Designing an antibody Fv against heat shock protein 15

The target, heat shock protein 15: MSEQVRLDKWLWAARFFKTRGMAQKAIDGGKVHYNGARTKVSKIVEPGALLALPQGWDRVEVEIIDVSDKRRGASEAQALYRETPASIERRTREAEIRRMDKSMQPPKGRPDRRARRDIQNFQRHQHDDS

The starting antibody: VH: QVQLQQSDAELVKPGASVKISCKASGYTFTSSVMHWVKQKPEQGLEWIGYIITGNGKTKYNEKFKGKATLTADKSSSTAYMQLNSLTSEDSAVYFCKMWSFGYWGQGTTLTVSS VL: DIVMTQSQKFMSTSLGNRVSVTCKASQNINKYLAWFQQKPGQSPKTLIYSASTRQSGVPDRFTGSGSGTDFTLTINNVQSEDLAEYFCQQFASSPYTFGGGTKLEIK

Folding the sequences together gives this model.
Amino acid sequence: MSEQVRLDKWLWAARFFKTRGMAQKAIDGGKVHYNGARTKVSKIVEPGALLALPQGWDRVEVEIIDVSDKRRGASEAQALYRETPASIERRTREAEIRRMDKSMQPPKGRPDRRARRDIQNFQRHQHDDS
Amino acid sequence: QVQLQQSDAELVKPGASVKISCKASGYTFTSSVMHWVKQKPEQGLEWIGYIITGNGKTKYNEKFKGKATLTADKSSSTAYMQLNSLTSEDSAVYFCKMWSFGYWGQGTTLTVSS
Amino acid sequence: DIVMTQSQKFMSTSLGNRVSVTCKASQNINKYLAWFQQKPGQSPKTLIYSASTRQSGVPDRFTGSGSGTDFTLTINNVQSEDLAEYFCQQFASSPYTFGGGTKLEIK
């Protein structure tokens, strides 16, 4: 029988966010979509569900493989999910476009400093736990 | 690339049991949620259940509890579905499928005939 | 159990036309829905998941739309290889039920 695990706790256990509070803020802020829609922190997660969320400079889509309310090491956390082929294709294409834009010399995206700061903080918190 | 190869068609008598296999290749077997689906021409498709191949956890459609048992063998990258106490209502094509990648096995036809 | 209804069991169209296959859920399933294509004698193939996301390798003439209870798979510029049966499946609540299917004929 599957254990009932809230989305905010699952995101923390899977190491997408360093703290549960950060996961809650991302969900409440509409940055986390569950099966294509905004959701609540209390959403009970199921294996096979799809999550879309910010990860560094990218937005990634992952399938929930297993549920857990325990935050373990990085390898155990990565076993809880798998990125979808569509997400990999989109992320790779967008990275290629960014490389081409840089070589064609549009400036770095200075006007969106707030979004960059939020992404960098998210990345730092994700990596600090590994 | 990713391939799900199911065992051959089965012809069995009522009351018997059968074990259908689904061998996976081209991806990490222990990082998947393997689903099983029953298809009958006039009754459509029915979800049987899933198994988390990395740890053996299962979830069943209540309709199939006691009928189906899902297992996985990590060493052979093979998922199994056992069907018990077979009747003519169990005659169908059975599929394994990987949820996130949209890969389906080729199907295993089960015929239960007296 | 959530009942998924595909009200049209058969549809017929001509090459190049636009056709829409509908699926209705008995309760709100947000976007927790996938579309599958099954050609005669073959296993199903995933076309769309999360209501509107195309699976890798699926032509862009297949689009999914809808949220809540009403969902549509739209096939633009129908090709002869689109002769198939189309099914929806919900992933909001176990058991993960399927619609009854819609068979598309190409004249």
């Amino acid at each position: 029988m599957s254990e009932q695990v809230r989305l905010d706790k699952w995101l923390w256990a899977a190491r997408f966010f360093k703290t549960r509070g950060m996961a809650q803020k991302a969900i409440d802020g509409g940055k986390v979509h569950y099966n294509g829609a905004r959701t609540k922190v209390s959403k009970i997660v199921e294996p096979g569900a799809l999550l879309a969320l910010p990860q560094g400079w990218d937005r990634v889509e992952v399938e929930i493989i297993d549920v857990s309310d325990k935050r373990r090491g990085a390898s155990e956390a990565q076993a809880l999910y798998r990125e979808t082929p569509a997400s990999i294709e989109r992320r790779t294409r967008e990275a290629e476009i960014r490389r081409m834009d840089k070589s064609m010399q549009p400036p770095k995206g200075r006007p969106d400093r707030r979004a960059r700061r939020d992404i960098q903080n998210f990345q730092r918190h994700q990596h600090d736990d590994s | 690339q990713v391939q799900l190869q199911q065992s051959d068609a089965e012809l069995v008598k009522p009351g018997a049991s059968v074990k259908i296999s689904c061998k996976a290749s081209g991806y990490t077997f222990t990082s998947s949620v393997m689903h099983w689906v029953k298809q009958k021409p006039e009754q459509g498709l029915e979800w049987i259940g899933y198994i988390i191949t990395g740890n053996g956890k299962t979830k069943y459609n209540e309709k199939f509890k006691g009928k189906a048992t899902l297992t996985a063998d990590k060493s052979s990258s093979t998922a199994y579905m056992q069907l018990n106490s077979l009747t003519s209502e169990d005659s169908a094509v059975y599929f394994c499928k990987m949820w996130s990648f949209g890969y389906w096995g080729q199907g295993t036809t089960l015929t239960v005939s007296s | 159990d959530i009942v998924m209804t595909q009200s049209q069991k058969f549809m017929s169209t001509s090459l190049g036309n636009r056709v829409s296959v509908t699926c209705k859920a008995s309760q709100n399933i947000n976007k927790y829905l996938a579309w599958f294509q099954q050609k005669p004698g073959q296993s199903p193939k995933t076309l769309i998941y999360s209501a509107s996301t195309r699976q890798s390798g699926v032509p862009d003439r297949f689009t999914g739309s809808g949220s809540g209870t009403d969902f549509t798979l739209t096939i633009n510029n129908v090709q002869s290889e689109d002769l198939a049966e189309y099914f929806c499946q919900q992933f909001a609540s176990s058991p993960y039920t399927f619609g009854g299917g819609t068979k598309l004929e190409i004249k």

The site spans target loops bearing N35, P47, I65 and D66, strands bearing G48, L50, E61, E63 and R82, and helical residues P85 and E89. All structures and binding effects here come from computational prediction, not from experiment. Numbering runs sequentially along each chain, without a standard antibody scheme. Each round tries a swap on the current lead, initially the starting antibody.

1. Heavy-chain Y50, in CDR-H2, rests against target P47. Is the Y50F variant a weaker or stronger partner? Neither, the prediction suggests, so the lead stands. The antibody adopts a different pose, with the phenylalanine against target M100, so this says little about the hydroxyl's value at the original site.

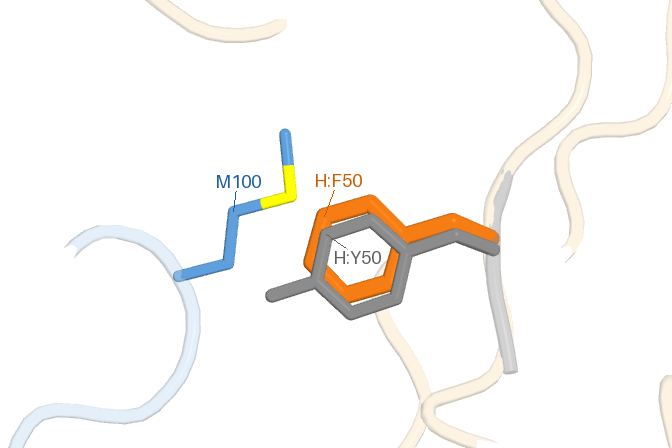
Heavy-chain Y50F near target M100, with the old binder laid onto the new pose, the old side chain gray, the new one orange and the target blue. The close-ups each come from a single predicted structure, whose polar contacts are dashed; the description keeps to bonds found in a majority of the models.

2. Heavy-chain N55, in CDR-H2, hydrogen-bonds to target D66. Is binding enhanced by N55R? No, predicted binding is essentially unaltered, and asparagine stays. The pose changes, and the arginine forms a salt bridge with target D101 and a hydrogen bond with S103, for no net gain.

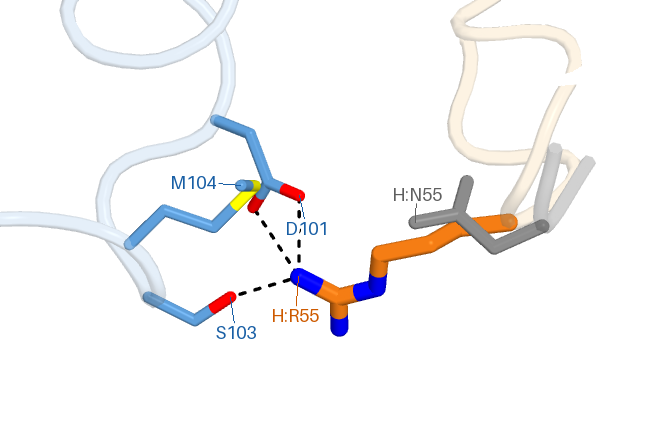
Heavy-chain N55R near target D101, S103 and M104, with the old binder laid onto the new pose.

3. Light-chain Y96, in CDR-L3, only grazes target E46. Is Y96T worth synthesizing for tighter binding? No, it is expected to bind worse and is dropped. The variant cannot be placed reliably on the target. So faint a contact hardly explains the loss; perhaps the ring supports neighboring antibody loops.

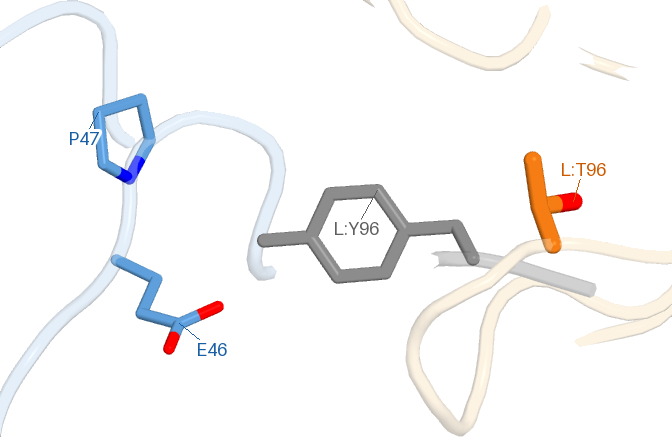
Light-chain Y96T with target E46 and P47.

4. Does heavy-chain Y50K, which replaces the ring lying against target P47, make the association less stable? Yes, the modelled association is less stable, and tyrosine stays. No dependable binding arrangement emerges. Given round 1, this position seems to tolerate an aromatic ring better than a flexible, charged chain.

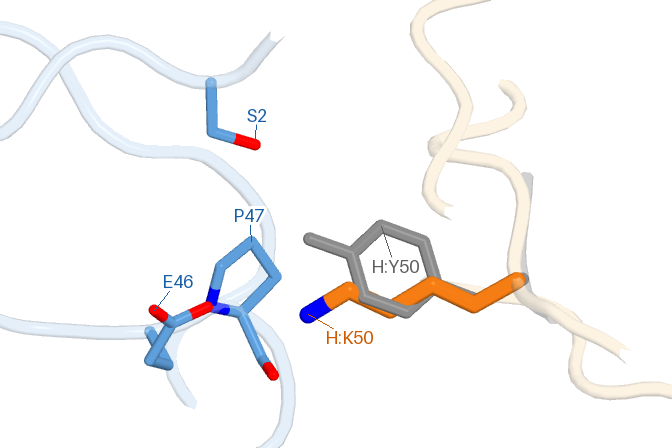
Heavy-chain Y50K laid onto the earlier pose, with target S2, E46 and P47.

5. Heavy-chain S31, in CDR-H1, hydrogen-bonds through its backbone to target R82. Is S31V a weaker or stronger partner? Far stronger, by prediction, and it becomes the current lead. Valine keeps the backbone bond and nestles against target I65, A79 and R82. Covering this largely nonpolar patch with a small hydrophobic side chain probably explains the gain.

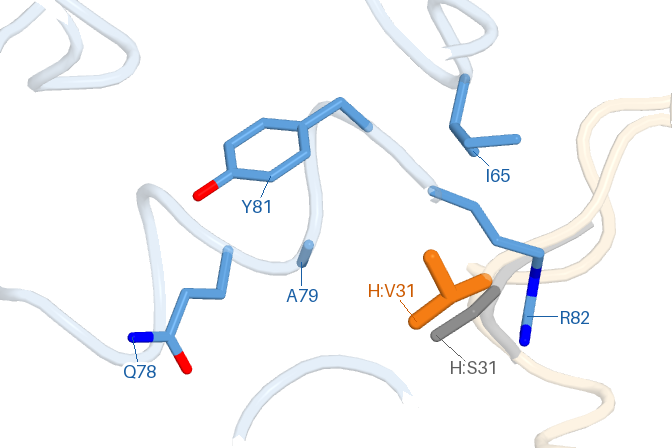
Heavy-chain S31V with target I65, A79 and R82.

6. Heavy-chain F101, in CDR-H3, lies against target R82 and P85. Is binding enhanced by F101R? No, computed binding is greatly diminished, and the swap is discarded. The complex has no trustworthy geometry. Losing the ring's packing while bringing positive charge near target R82 is a plausible cause.

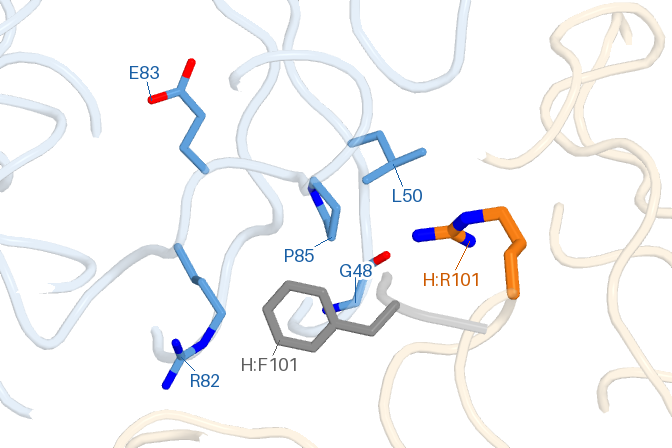
Heavy-chain F101R laid onto the earlier pose, with target L50, R82 and P85.

7. Heavy-chain S100, in CDR-H3, touches and hydrogen-bonds to target E63. Is S100I worth making for a tighter grip? No, it is predicted to bind far worse, so serine stays. The variant's placement is uncertain. Isoleucine has no hydroxyl to offer and probably crowds the target's carboxylate with nonpolar bulk.

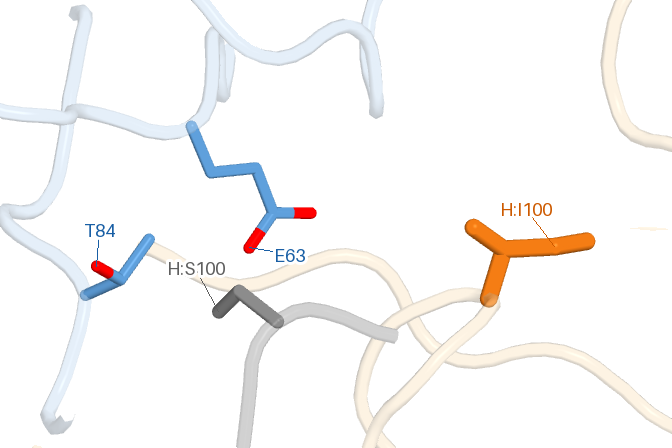
Heavy-chain S100I laid onto the earlier pose, with target E63 and T84.

8. Heavy-chain W99, in CDR-H3, contacts target G48 and E63 and hydrogen-bonds to the G48 backbone. Does W99S make the association less stable? No, it is predicted to become more stable, and the swap joins heavy-chain S31V in the current lead. Serine only brushes target E63, and heavy-chain V31 loses its packing against target R82. These contacts do not explain the gain; possibly a smaller residue lets the loop settle more comfortably.

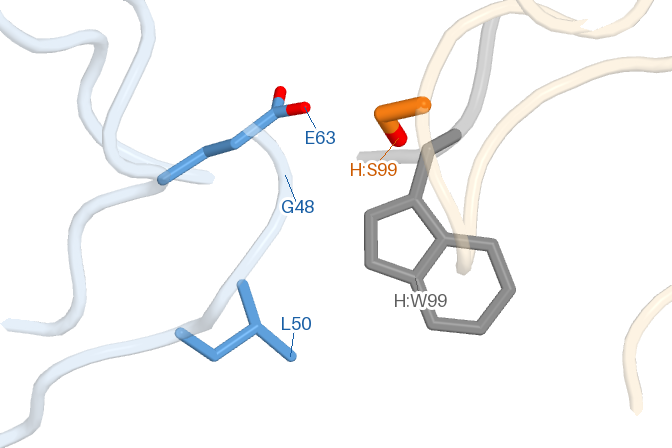
Heavy-chain W99S with target G48, L50 and E63.

9. Light-chain F91, in CDR-L3, makes glancing contact with target N35. Is F91Y a weaker or stronger partner? Weaker, the prediction says, and phenylalanine stays. Tyrosine sits more fully against target N35, so added contact alone is no guide. Its hydroxyl may be costly to bury without a hydrogen-bond partner.

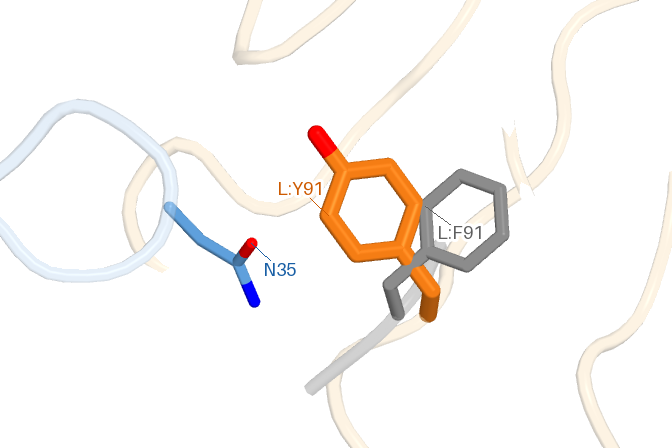
Light-chain F91Y with target N35.

10. Heavy-chain V33, in CDR-H1, touches target I65 in the current lead. Is binding enhanced by V33L? Yes, modelled binding is enhanced, and the swap is carried forward. Leucine reaches both target P47 and I65, although heavy-chain K59 loses its salt bridge to target E46. The longer hydrophobic side chain seems to fill the space well enough to outweigh that loss.

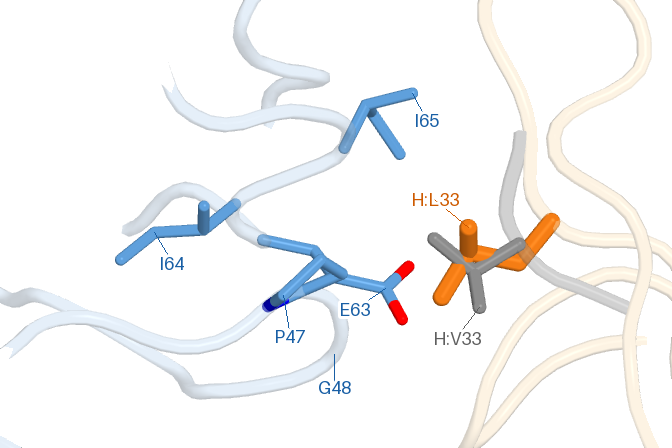
Heavy-chain V33L with target P47, G48 and I65.

11. Heavy-chain Y27, in CDR-H1, just skims target R82. Is Y27I worth synthesizing if the goal is tighter binding? Probably not; predicted binding looks unchanged, and the lead stands. Isoleucine leans on target R82, heavy-chain S32 gains a hydrogen bond to that arginine, and the bridge from heavy-chain K59 to target E46 returns, all without evident benefit.

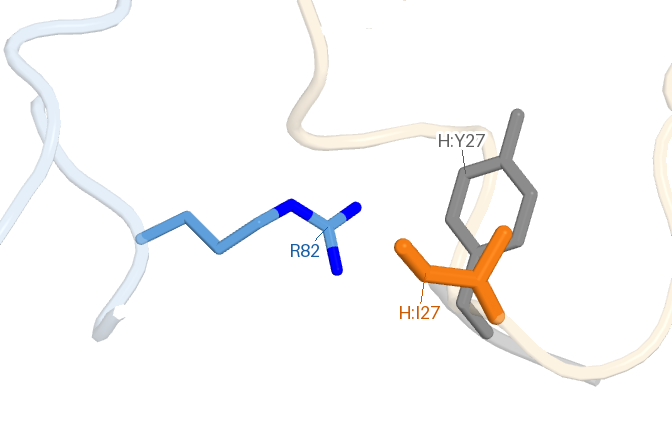
Heavy-chain Y27I with target R82.

12. Light-chain Q55, in CDR-L2, has no lasting contact with the target. Does Q55G destabilize the association? No, computed stability is about the same, and glutamine stays. Glycine makes no consistent contact either, which may explain the tolerance. Elsewhere, light-chain Y32 gains a hydrogen bond to target K43.

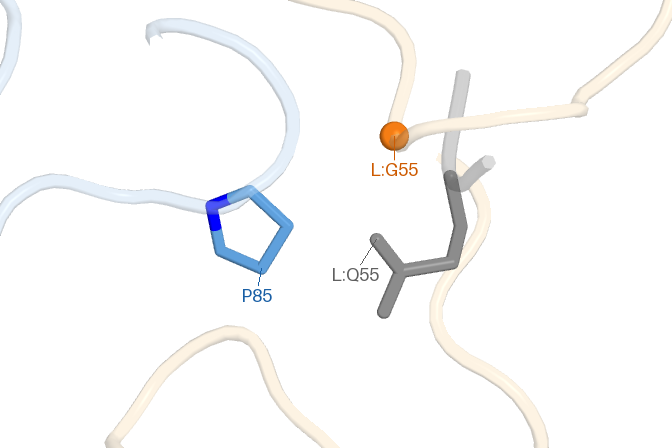
Light-chain Q55G with target P85.

13. Heavy-chain I52, in CDR-H2, sits against target P47, I65 and D66. Is I52D a weaker or stronger partner? Far weaker, by prediction, and it is set aside. No convincing docking emerges. Aspartate probably gives up hydrophobic packing while putting a negative charge beside the acidic target D66.

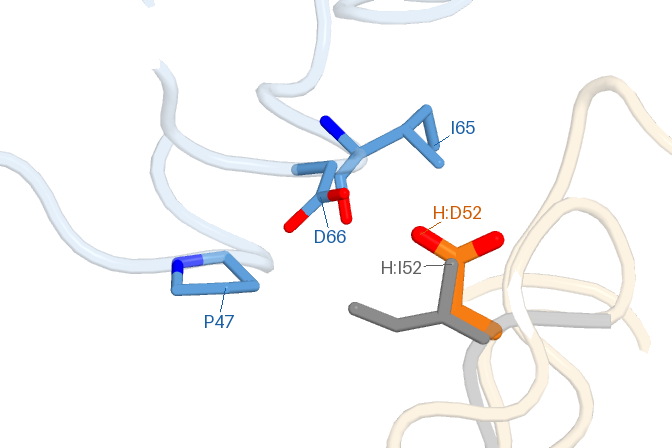
Heavy-chain I52D laid onto the earlier pose, with target P47, I65 and D66.

14. Heavy-chain V31 now contacts target I65 and A79. Is binding enhanced by V31W? No, it is expected to be sharply diminished, so valine stays. Tryptophan meets target Q78 instead. The patch that favors valine over serine apparently cannot accommodate so large a ring system.

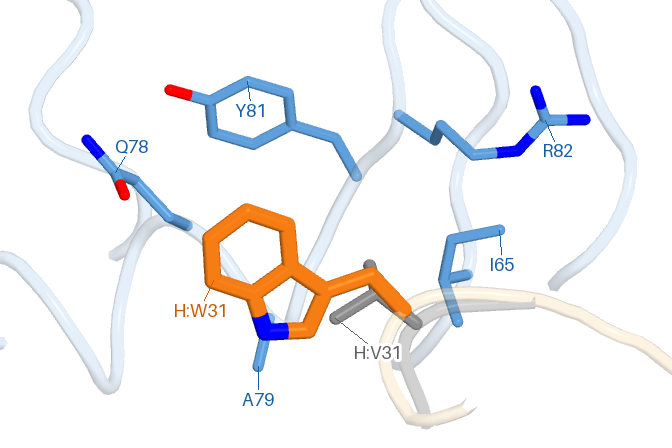
Heavy-chain V31W with target I65, Q78 and A79.

15. Heavy-chain Y27 still only grazes target R82. Is Y27F worth making for tighter binding? Probably not; modelled binding looks unchanged, and tyrosine stays. Phenylalanine lies more fully against target R82, but as in round 11, this contact seems to count for little.

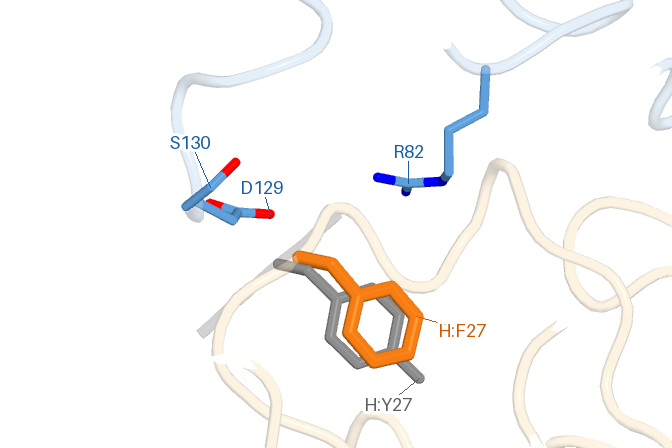
Heavy-chain Y27F with target R82, D129 and S130.

16. Heavy-chain L33 spans target P47 and I65. Does L33Y make the association less stable? Yes, far less stable in the prediction, and leucine is kept. The antibody finds no reliable placement. With leucine ahead of valine and tyrosine well behind leucine, the space probably suits a medium-sized aliphatic side chain.

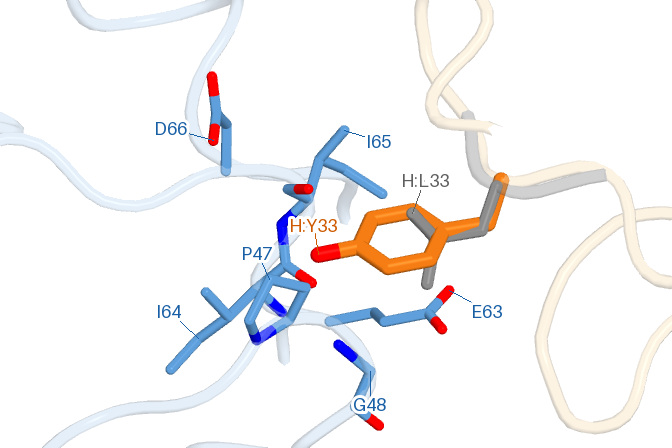
Heavy-chain L33Y laid onto the earlier pose, with target P47, E63 and I65.

17. Light-chain Q55 still makes no persistent contact with the target. Is Q55D a weaker or stronger partner? Apparently neither, as computed, and the lead stands. Aspartate also fails to engage the target steadily, which, together with round 12, suggests that this position contributes little.

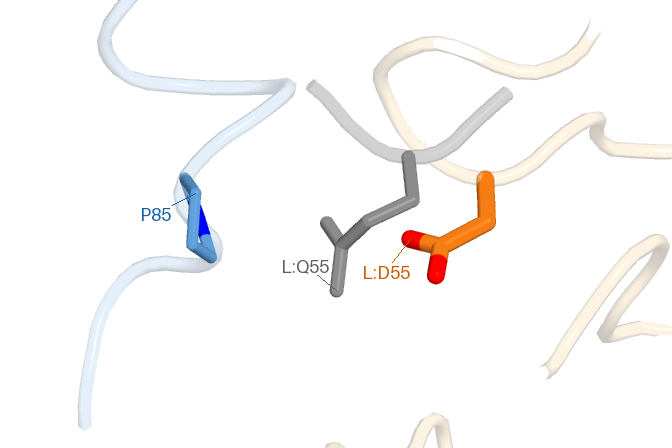
Light-chain Q55D with target P85.

The best design carries heavy-chain S31V, V33L and W99S. It is predicted to bind far better than the start, with a confidently modelled interface.

Its sequence: VH: QVQLQQSDAELVKPGASVKISCKASGYTFTVSLMHWVKQKPEQGLEWIGYIITGNGKTKYNEKFKGKATLTADKSSSTAYMQLNSLTSEDSAVYFCKMSSFGYWGQGTTLTVSS VL: DIVMTQSQKFMSTSLGNRVSVTCKASQNINKYLAWFQQKPGQSPKTLIYSASTRQSGVPDRFTGSGSGTDFTLTINNVQSEDLAEYFCQQFASSPYTFGGGTKLEIK

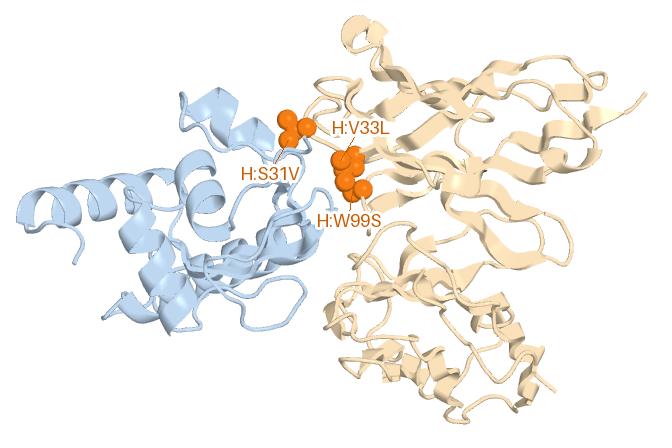
The final complex, with the target pale blue, the antibody pale orange and the side chains that differ from the start as orange spheres.

The predictions favor well-fitted aliphatic side chains over target P47, I65 and A79: valine at heavy-chain 31, leucine at 33 and isoleucine at 52, with an aromatic ring at 50 alongside. Near target E63 they favor small polar residues. In the final model, heavy-chain S99 hydrogen-bonds to that glutamate, while heavy-chain S100 bonds to it through its own backbone and also to the backbone of target G48. Next to them, heavy-chain F101 lays its ring against target L50, E63 and T84.

Polar contacts surround this core: heavy-chain N55 and K57 with target D66, light-chain Y49 with target E61, and light-chain S56 with target E89. Their individual worth is largely untested.

The predictions disfavor bulky aromatics at heavy-chain 31 and 33, tryptophan at 99, isoleucine at 100, and the charged residues tried at 50, 52 and 101. They also favor keeping light-chain F91 and Y96 despite their faint contacts, while heavy-chain 27 and light-chain 55 accept the swaps tried without rewarding them.